Researcher: The target is a nucleotidyl transferase domain-containing protein from Clostridia: MYGGYNETPQFEEYLAGHKRRAWMEEKFLVARKREAWKKAKRLAKELPLLFPLCRIYLFGSLTNGHFSTFSDIDIALEGLDEKDHLKTLTAAENIARPFRVDVIRLEEAPLSLKRKIFSQGVIIYEQGKD

The starting nanobody, numbered sequentially rather than by an antibody scheme, is: EVQLVESGGGVVQPGRSLRLSCAASGFKLSKRYMHWVRQAPGKGLEWIGNINEYGYTKYNPSLKSLVTISRDDSTNTLYLQMNSLRAEDTAIYYCARLRIIFLPPFDFGPGSGYWGKGTLVTVSS

Predicted complex (target, then binder):
Amino acid sequence: MYGGYNETPQFEEYLAGHKRRAWMEEKFLVARKREAWKKAKRLAKELPLLFPLCRIYLFGSLTNGHFSTFSDIDIALEGLDEKDHLKTLTAAENIARPFRVDVIRLEEAPLSLKRKIFSQGVIIYEQGKD
Amino acid sequence: EVQLVESGGGVVQPGRSLRLSCAASGFKLSKRYMHWVRQAPGKGLEWIGNINEYGYTKYNPSLKSLVTISRDDSTNTLYLQMNSLRAEDTAIYYCARLRIIFLPPFDFGPGSGYWGKGTLVTVSS
């Protein structure tokens, strides 16, 4: 008595392959996300030693729940002089390798992006000095 | 000089609410991220949440339904509202202006910032 489709040994092996691939992709993503957080911590500690700045915000996919294997690390810097922007990007990518890093100056961000940074992102550095 | 003074702690029954205050001097609260942190007996520091200069708040996910952070810029006072208190909420509560902030686990390294002396909250029958 058949109720439609029967599963063959090849179909079961096919499903097992898909389940194993999905499990391995999840494990890789968890490890990659953990490593991205470690790099964000290094950015928060090392960038202020290289460049004058007041605050660093982490935002984007790492903080909004949509992190994937191809995601960049997104940071916004408050108080960074525009002349230092390219140097800071280079330093950030060296610190966070192998992740790519997007660096924006908070002062130049559109209001809609600032709202996302403040609501979904997190501050990862604030200077101690007044 | 920067000073932070917490108040409002004490003994409170389970299920009740309590509001803690933090009076700041030497700087404007509206110009800094301000944090609430607690330490239960025999435990490490646990970050509760923060409020930024624009009024946005973030909370430890395990506490977000139980706490609210606010501030009054005219009195330069930070508040922590706690609801439905439980024995496990017994702790010393601190307000802080931190130099380096990070997501939990919170990194309290050397020179972590300015801290108050704390106010003790005891939740007990």
């Amino acid at each position: 008595m058949y109720g439609g489709y029967n599963e063959t040994p090849q179909f079961e092996e096919y499903l097992a392959g898909h389940k194993r691939r999905a499990w391995m992709e999840e494990k890789f993503l968890v490890a990659r996300k953990r490593e991205a957080w470690k790099k964000a911590k290094r950015l928060a500690k090392e960038l202020p030693l290289l460049f004058p700045l007041c605050r660093i915000y982490l935002f984007g996919s790492l903080t909004n729940g949509h992190f994937s294997t191809f995601s960049d690390i997104d940071i916004a810097l408050e108080g960074l002089d525009e002349k230092d922007h390219l140097k800071t990007l280079t330093a950030a990518e060296n610190i966070a390798r192998p992740f790519r890093v997007d660096v924006i100056r908070l002062e130049e961000a559109p209001l809609s992006l600032k709202r996302k940074i403040f609501s979904q992102g997190v501050i990862i550095y604030e200077q101690g000095k007044d | 000089e920067v000073q932070l003074v917490e108040s409002g702690g004490g003994v409170v029954q389970p299920g009740r609410s309590l509001r803690l205050s933090c009076a700041a001097s030497g700087f404007k609260l509206s110009k800094r991220y301000m944090h609430w942190v607690r330490q239960a007996p025999g435990k490490g520091l646990e970050w509760i949440g923060n409020i930024n200069e624009y009024g946005y708040t973030k909370y430890n996910p395990s506490l977000k339904s139980l706490v609210t952070i606010s501030r009054d810029d005219s009195t330069n006072t930070l508040y922590l509202q706690m609801n439905s208190l439980r024995a496990e909420d017994t702790a010393i509560y601190y307000c802080a202006r931190l130099r380096i902030i990070f997501l939990p686990p919170f990194d309290f390294g050397p020179g972590s910032g300015y801290w108050g002396k704390g106010t003790l909250v005891t939740v007990s029958s």

Modeller: All structures and binding effects here are inferred by computation, not measured.

Researcher: Taking the starting nanobody as the template, would R32Y hurt how it sticks to the target?

Modeller: Yes, it's predicted to hurt. The binder's R32, in CDR1, forms salt bridges with target E126 and D130 and hydrogen bonds to the backbone of Q127 and K129. The tyrosine variant has no reliable pose, plausibly because it lacks the charge that suits this acidic spot.

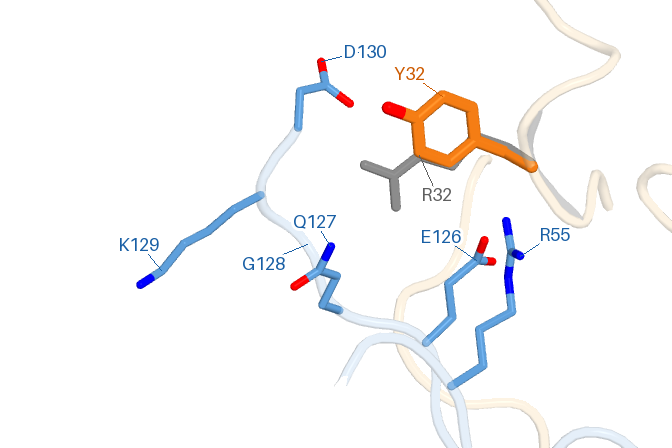
R32Y laid onto the template's pose, with the old side chain gray, the new one orange and target residues, including E126 and D130, blue. These views use one predicted model apiece and draw its polar contacts as dashes; the discussion ignores those that don't recur across predictions.

Researcher: Is K58G likely to be harmful to binding?

Modeller: Yes, it's expected to be harmful. From CDR2, K58 hydrogen bonds to the target backbone at S119 and G121, where a helix ends. Glycine has no side chain to reach that far, which may be why the variant can't be placed with confidence.

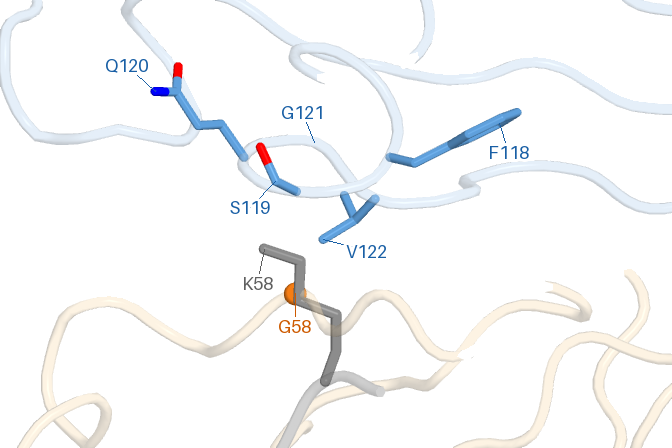
K58G with target residues F118 through V122.

Researcher: So if I introduce R32N, does binding go down?

Modeller: Yes, predicted binding drops, and the pose becomes uncertain. Asparagine can hydrogen bond, but it is short and neutral. Together with the tyrosine result, this suggests that polarity alone can't replace arginine's salt bridges to target E126 and D130.

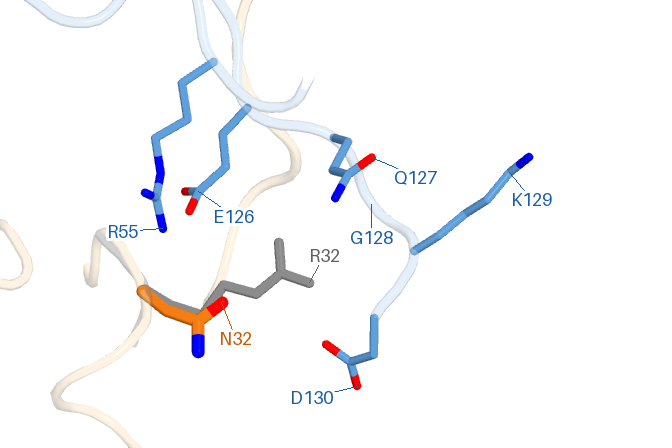
R32N laid onto the template's pose, beside target R55 and E126 through D130.

Researcher: Would K31Y weaken the binder's hold?

Modeller: Yes, it's predicted to. K31 in CDR1 makes a backbone hydrogen bond with target R55. Tyrosine could in principle keep that bond, and the variant gives no dependable structure to inspect, so the contacts don't explain the loss.

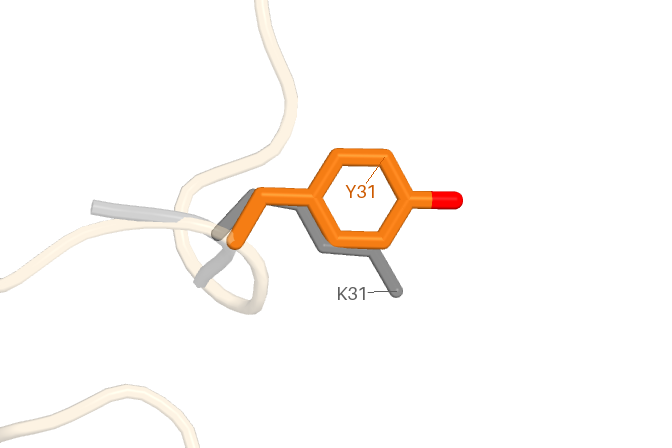
K31Y, with no target residue close enough to be drawn.

Researcher: Is Y114F likely to harm binding?

Modeller: Yes, the prediction is weaker binding. Y114 in CDR3 only grazes target G128, and the mutation removes just a hydroxyl, yet the binder's placement becomes doubtful. The hydroxyl might support the loop's shape, but so faint a contact doesn't settle it.

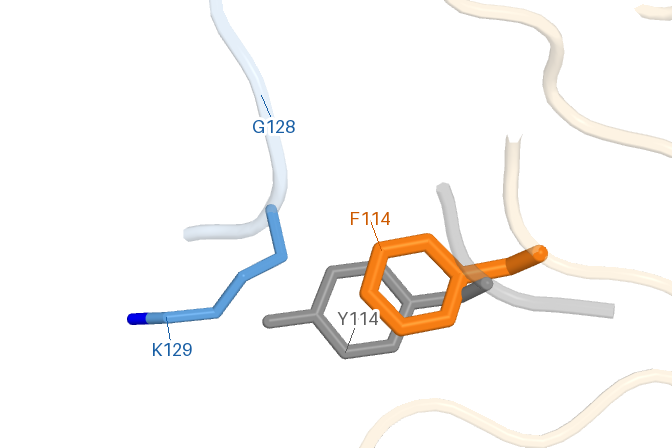
Y114F with target G128 and K129.

Researcher: If I introduce F102V, does binding go down?

Modeller: Yes, it's computed to drop. The ring of F102 in CDR3 rests against target W37, A40, K41 and I124. Valine is also hydrophobic but probably too small to span that patch, and no convincing complex emerges with it.

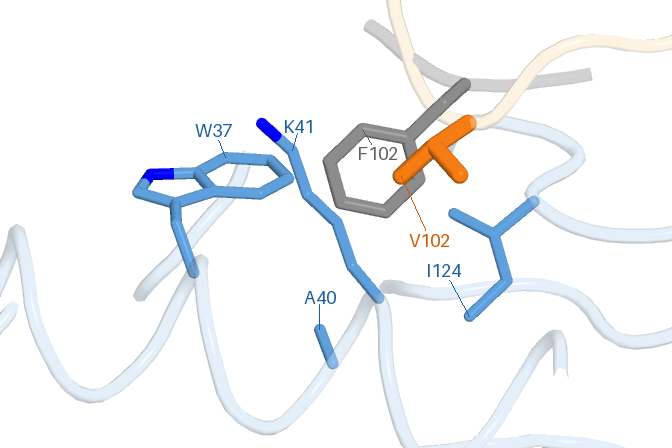
F102V with target W37, A40, K41 and I124.

Researcher: Would I100F hurt how the binder sticks?

Modeller: No, it's predicted to help a great deal, actually. I100 in CDR3 lies against target Y125, and phenylalanine keeps that contact while also reaching K45. The larger ring seems to bridge the target's strand and helix, since it can pack against both a tyrosine and the nonpolar stem of a lysine.

Nearby contacts shift too. Binder Y33 gains packing against target E126, and binder I101 against target I124, while binder F102 loses touch with target A40 and I124. The I100F variant becomes the template.

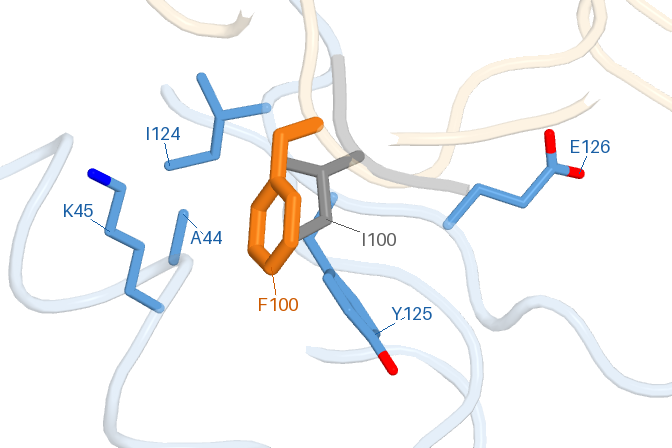
I100F with target A44, K45 and I124 through E126.

Researcher: On that template, is L98K likely to be harmful?

Modeller: Yes, it's expected to be very harmful. L98 in CDR3 merely brushes target E126, so its contacts don't account for the loss. A lysine near a glutamate might look attractive, but the variant has no settled pose. Perhaps the leucine helps organize the binder itself.

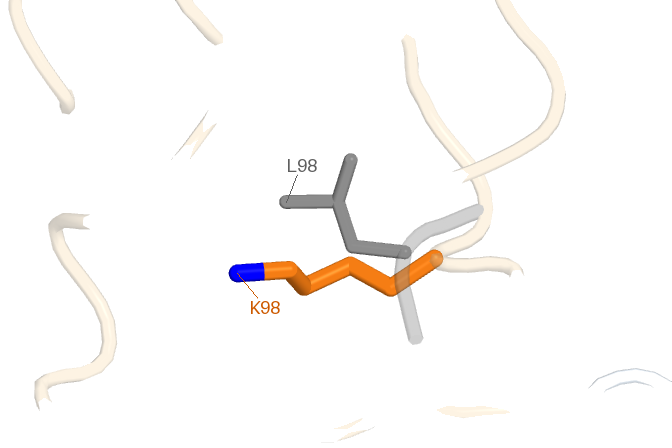
L98K laid onto the template's pose, with no target residue near enough to draw.

Researcher: So if I introduce K58D, does binding fall?

Modeller: Yes, modelled binding falls steeply. In this template, K58 hydrogen bonds to the backbone of target S119 and leans on V122. Aspartate leaves the pose unresolved. It is short and can't donate a hydrogen bond to a backbone carbonyl, so, like glycine, it points to a need for a long donor here.

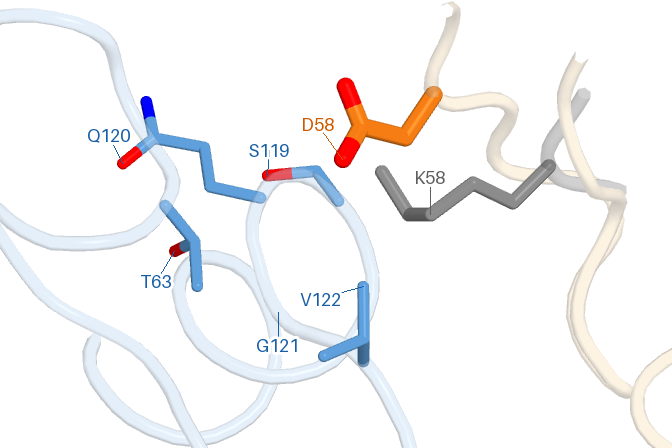
K58D with target T63 and S119 through V122.

Researcher: Would D107W hurt the binder's grip?

Modeller: Yes, it's predicted to hurt badly. D107 in CDR3 sits against target K41 and forms a salt bridge with it. Tryptophan removes the charge and adds considerable bulk, and either change could explain why no trustworthy arrangement appears.

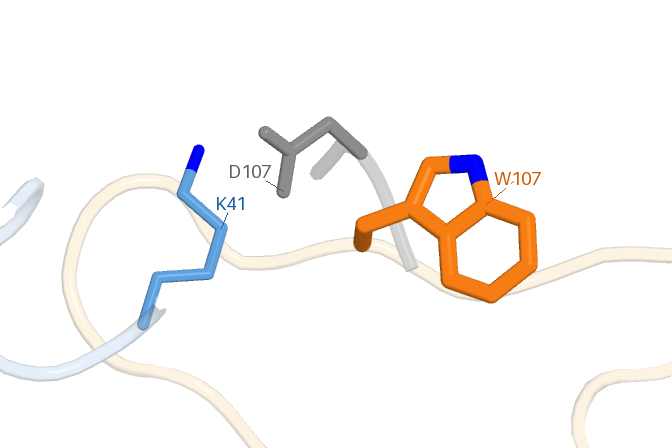
D107W laid onto the template's pose, beside target K41.

Researcher: Is N52M likely to be harmful to binding?

Modeller: Yes, computed binding is far worse. N52 in CDR2 has only marginal contact with target F118, and the methionine variant can't be positioned reliably. A longer side chain might crowd its neighbours, but the contacts leave the cause open.

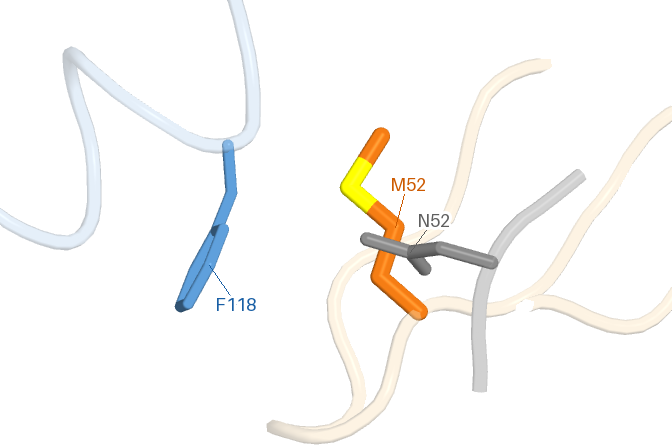
N52M with target F118.

Researcher: If I make Y33N, does binding go down?

Modeller: Yes, it's predicted to drop sharply. Y33 in CDR1 nestles against target R55, Y57, I123 and E126, all on strands, and makes a backbone hydrogen bond with E126. Asparagine probably can't cover the surface that the broad ring does, and its complex is poorly defined.

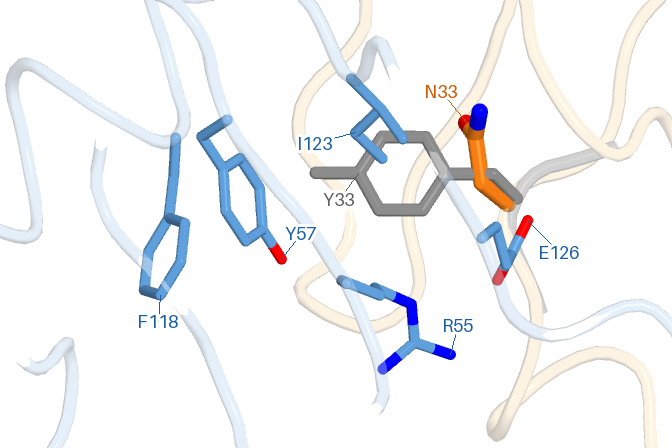
Y33N with target R55, Y57, I123 and E126.

Researcher: Would R32Y hurt now that the template carries I100F?

Modeller: Yes, it's predicted to hurt severely. R32 still pairs with target E126 and D130 and bonds to the loop backbone between them, and tyrosine again leaves the pose in doubt. Better packing in CDR3 apparently doesn't make those interactions dispensable.

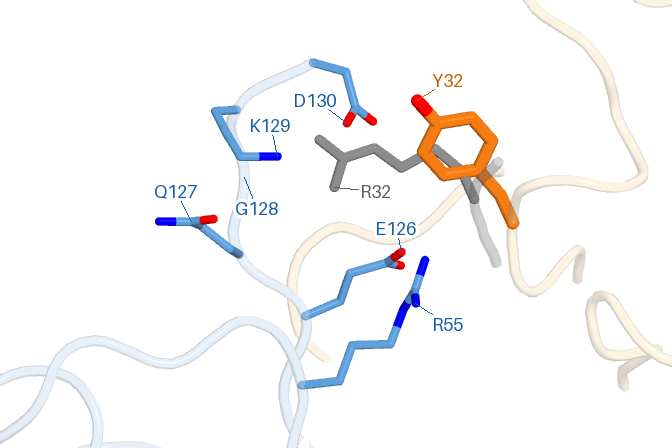
R32Y with target R55 and E126 through D130.

Researcher: Is Y33H likely to be harmful?

Modeller: Yes, a large loss is expected. Histidine keeps a ring where Y33 meets target R55, Y57, I123 and E126, but a smaller, more polar one, and no clear binding mode results. Both trials at this position suggest that tyrosine's size matters, though neither isolates the role of its hydroxyl.

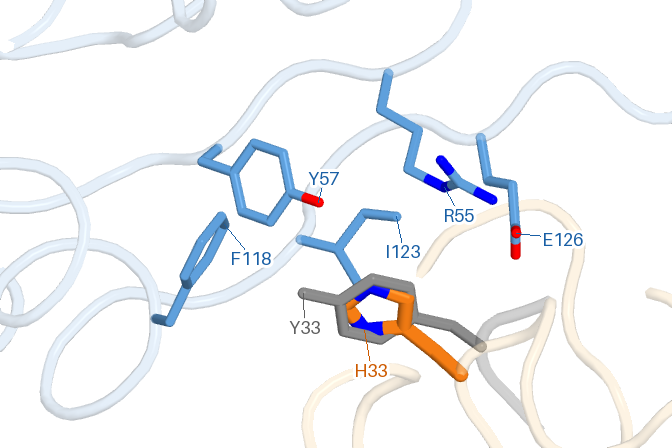
Y33H with target R55, Y57, I123 and E126.

Researcher: So if I introduce I101T, does binding go down?

Modeller: Yes, predicted binding drops a long way. I101 in CDR3 makes hydrophobic contact with target I123 and I124. Threonine is similarly branched but smaller and polar, which likely suits those isoleucines poorly. The variant's own contacts are too uncertain to describe.

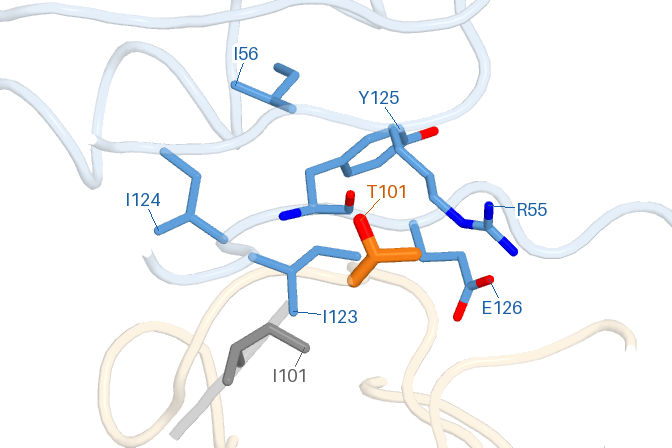
I101T laid onto the template's pose, beside target R55, I56 and I123 through E126.

Researcher: Would P105E hurt how the binder sticks?

Modeller: No, it's predicted to help. P105 in CDR3 has no consistent contact with the target, whereas glutamate forms a salt bridge with target K41, the lysine that binder D107 also engages. Binder F102 regains its packing against target I124 as well. The added charge pair is the simplest explanation, although removing proline may also let the loop adjust. P105E joins I100F in the template.

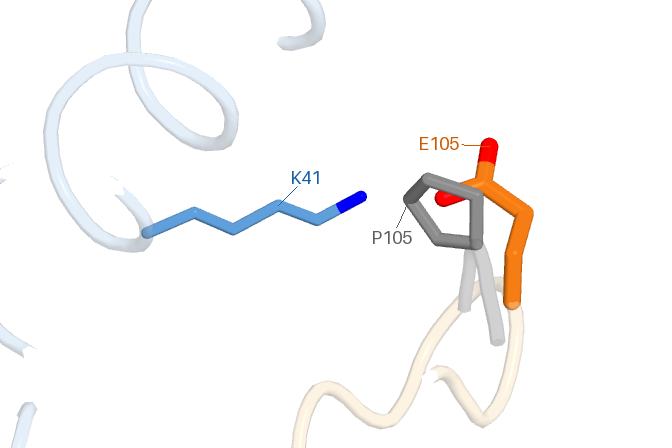
P105E with target K41.

Researcher: Is F102G likely to be harmful to binding?

Modeller: Yes, it's expected to be harmful. F102 now lies across target K41, A44, K45 and I124, while glycine makes no lasting contact. Binder L103 picks up packing against target W37, but that seems not to compensate. As with valine, the likely problem is the missing ring, and the template keeps F102.

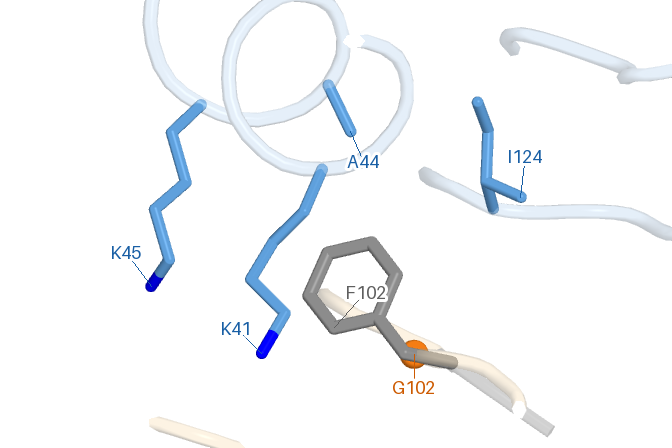
F102G with target K41, A44, K45 and I124.

Researcher: Which design comes out best overall?

Modeller: I100F+P105E, which is predicted to bind far better than the starting nanobody, with moderate confidence in its modelled interface. Its sequence is: EVQLVESGGGVVQPGRSLRLSCAASGFKLSKRYMHWVRQAPGKGLEWIGNINEYGYTKYNPSLKSLVTISRDDSTNTLYLQMNSLRAEDTAIYYCARLRFIFLPEFDFGPGSGYWGKGTLVTVSS

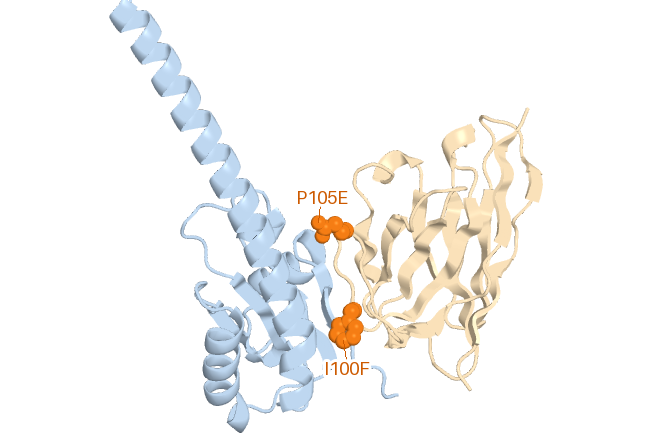
The whole final complex, with the target pale blue, the binder pale orange and the side chains of I100F+P105E as orange spheres.

Researcher: What does this target want from a binder?

Modeller: The predictions favor a hydrophobic CDR3 stretch lying between the target's K41 to K45 helical segment and its I123 to E126 strand. That means phenylalanines at binder positions 100 and 102 and isoleucine at 101, with the backbones of binder R99 and I101 hydrogen bonding to the strand. Binder Y33 covers the neighbouring strand surface, while Y54 and Y56 contact target F118, though no trial tests those two.

Around that core, they favor matched charges and long hydrogen bond donors. Acidic side chains at binder 105 and 107 face target K41, arginine at binder 32 engages the target loop ending in D130, and lysine at binder 58 reaches the target backbone at S119 and G121.

They disfavor shrinking the binder's rings at 33 and 102, making 101 polar, or giving up the charged side chains at 32, 58 and 107. They also favor keeping binder K31, N52, L98 and Y114, where the substitutions tried weaken predicted binding even though the original side chains have little contact with the target.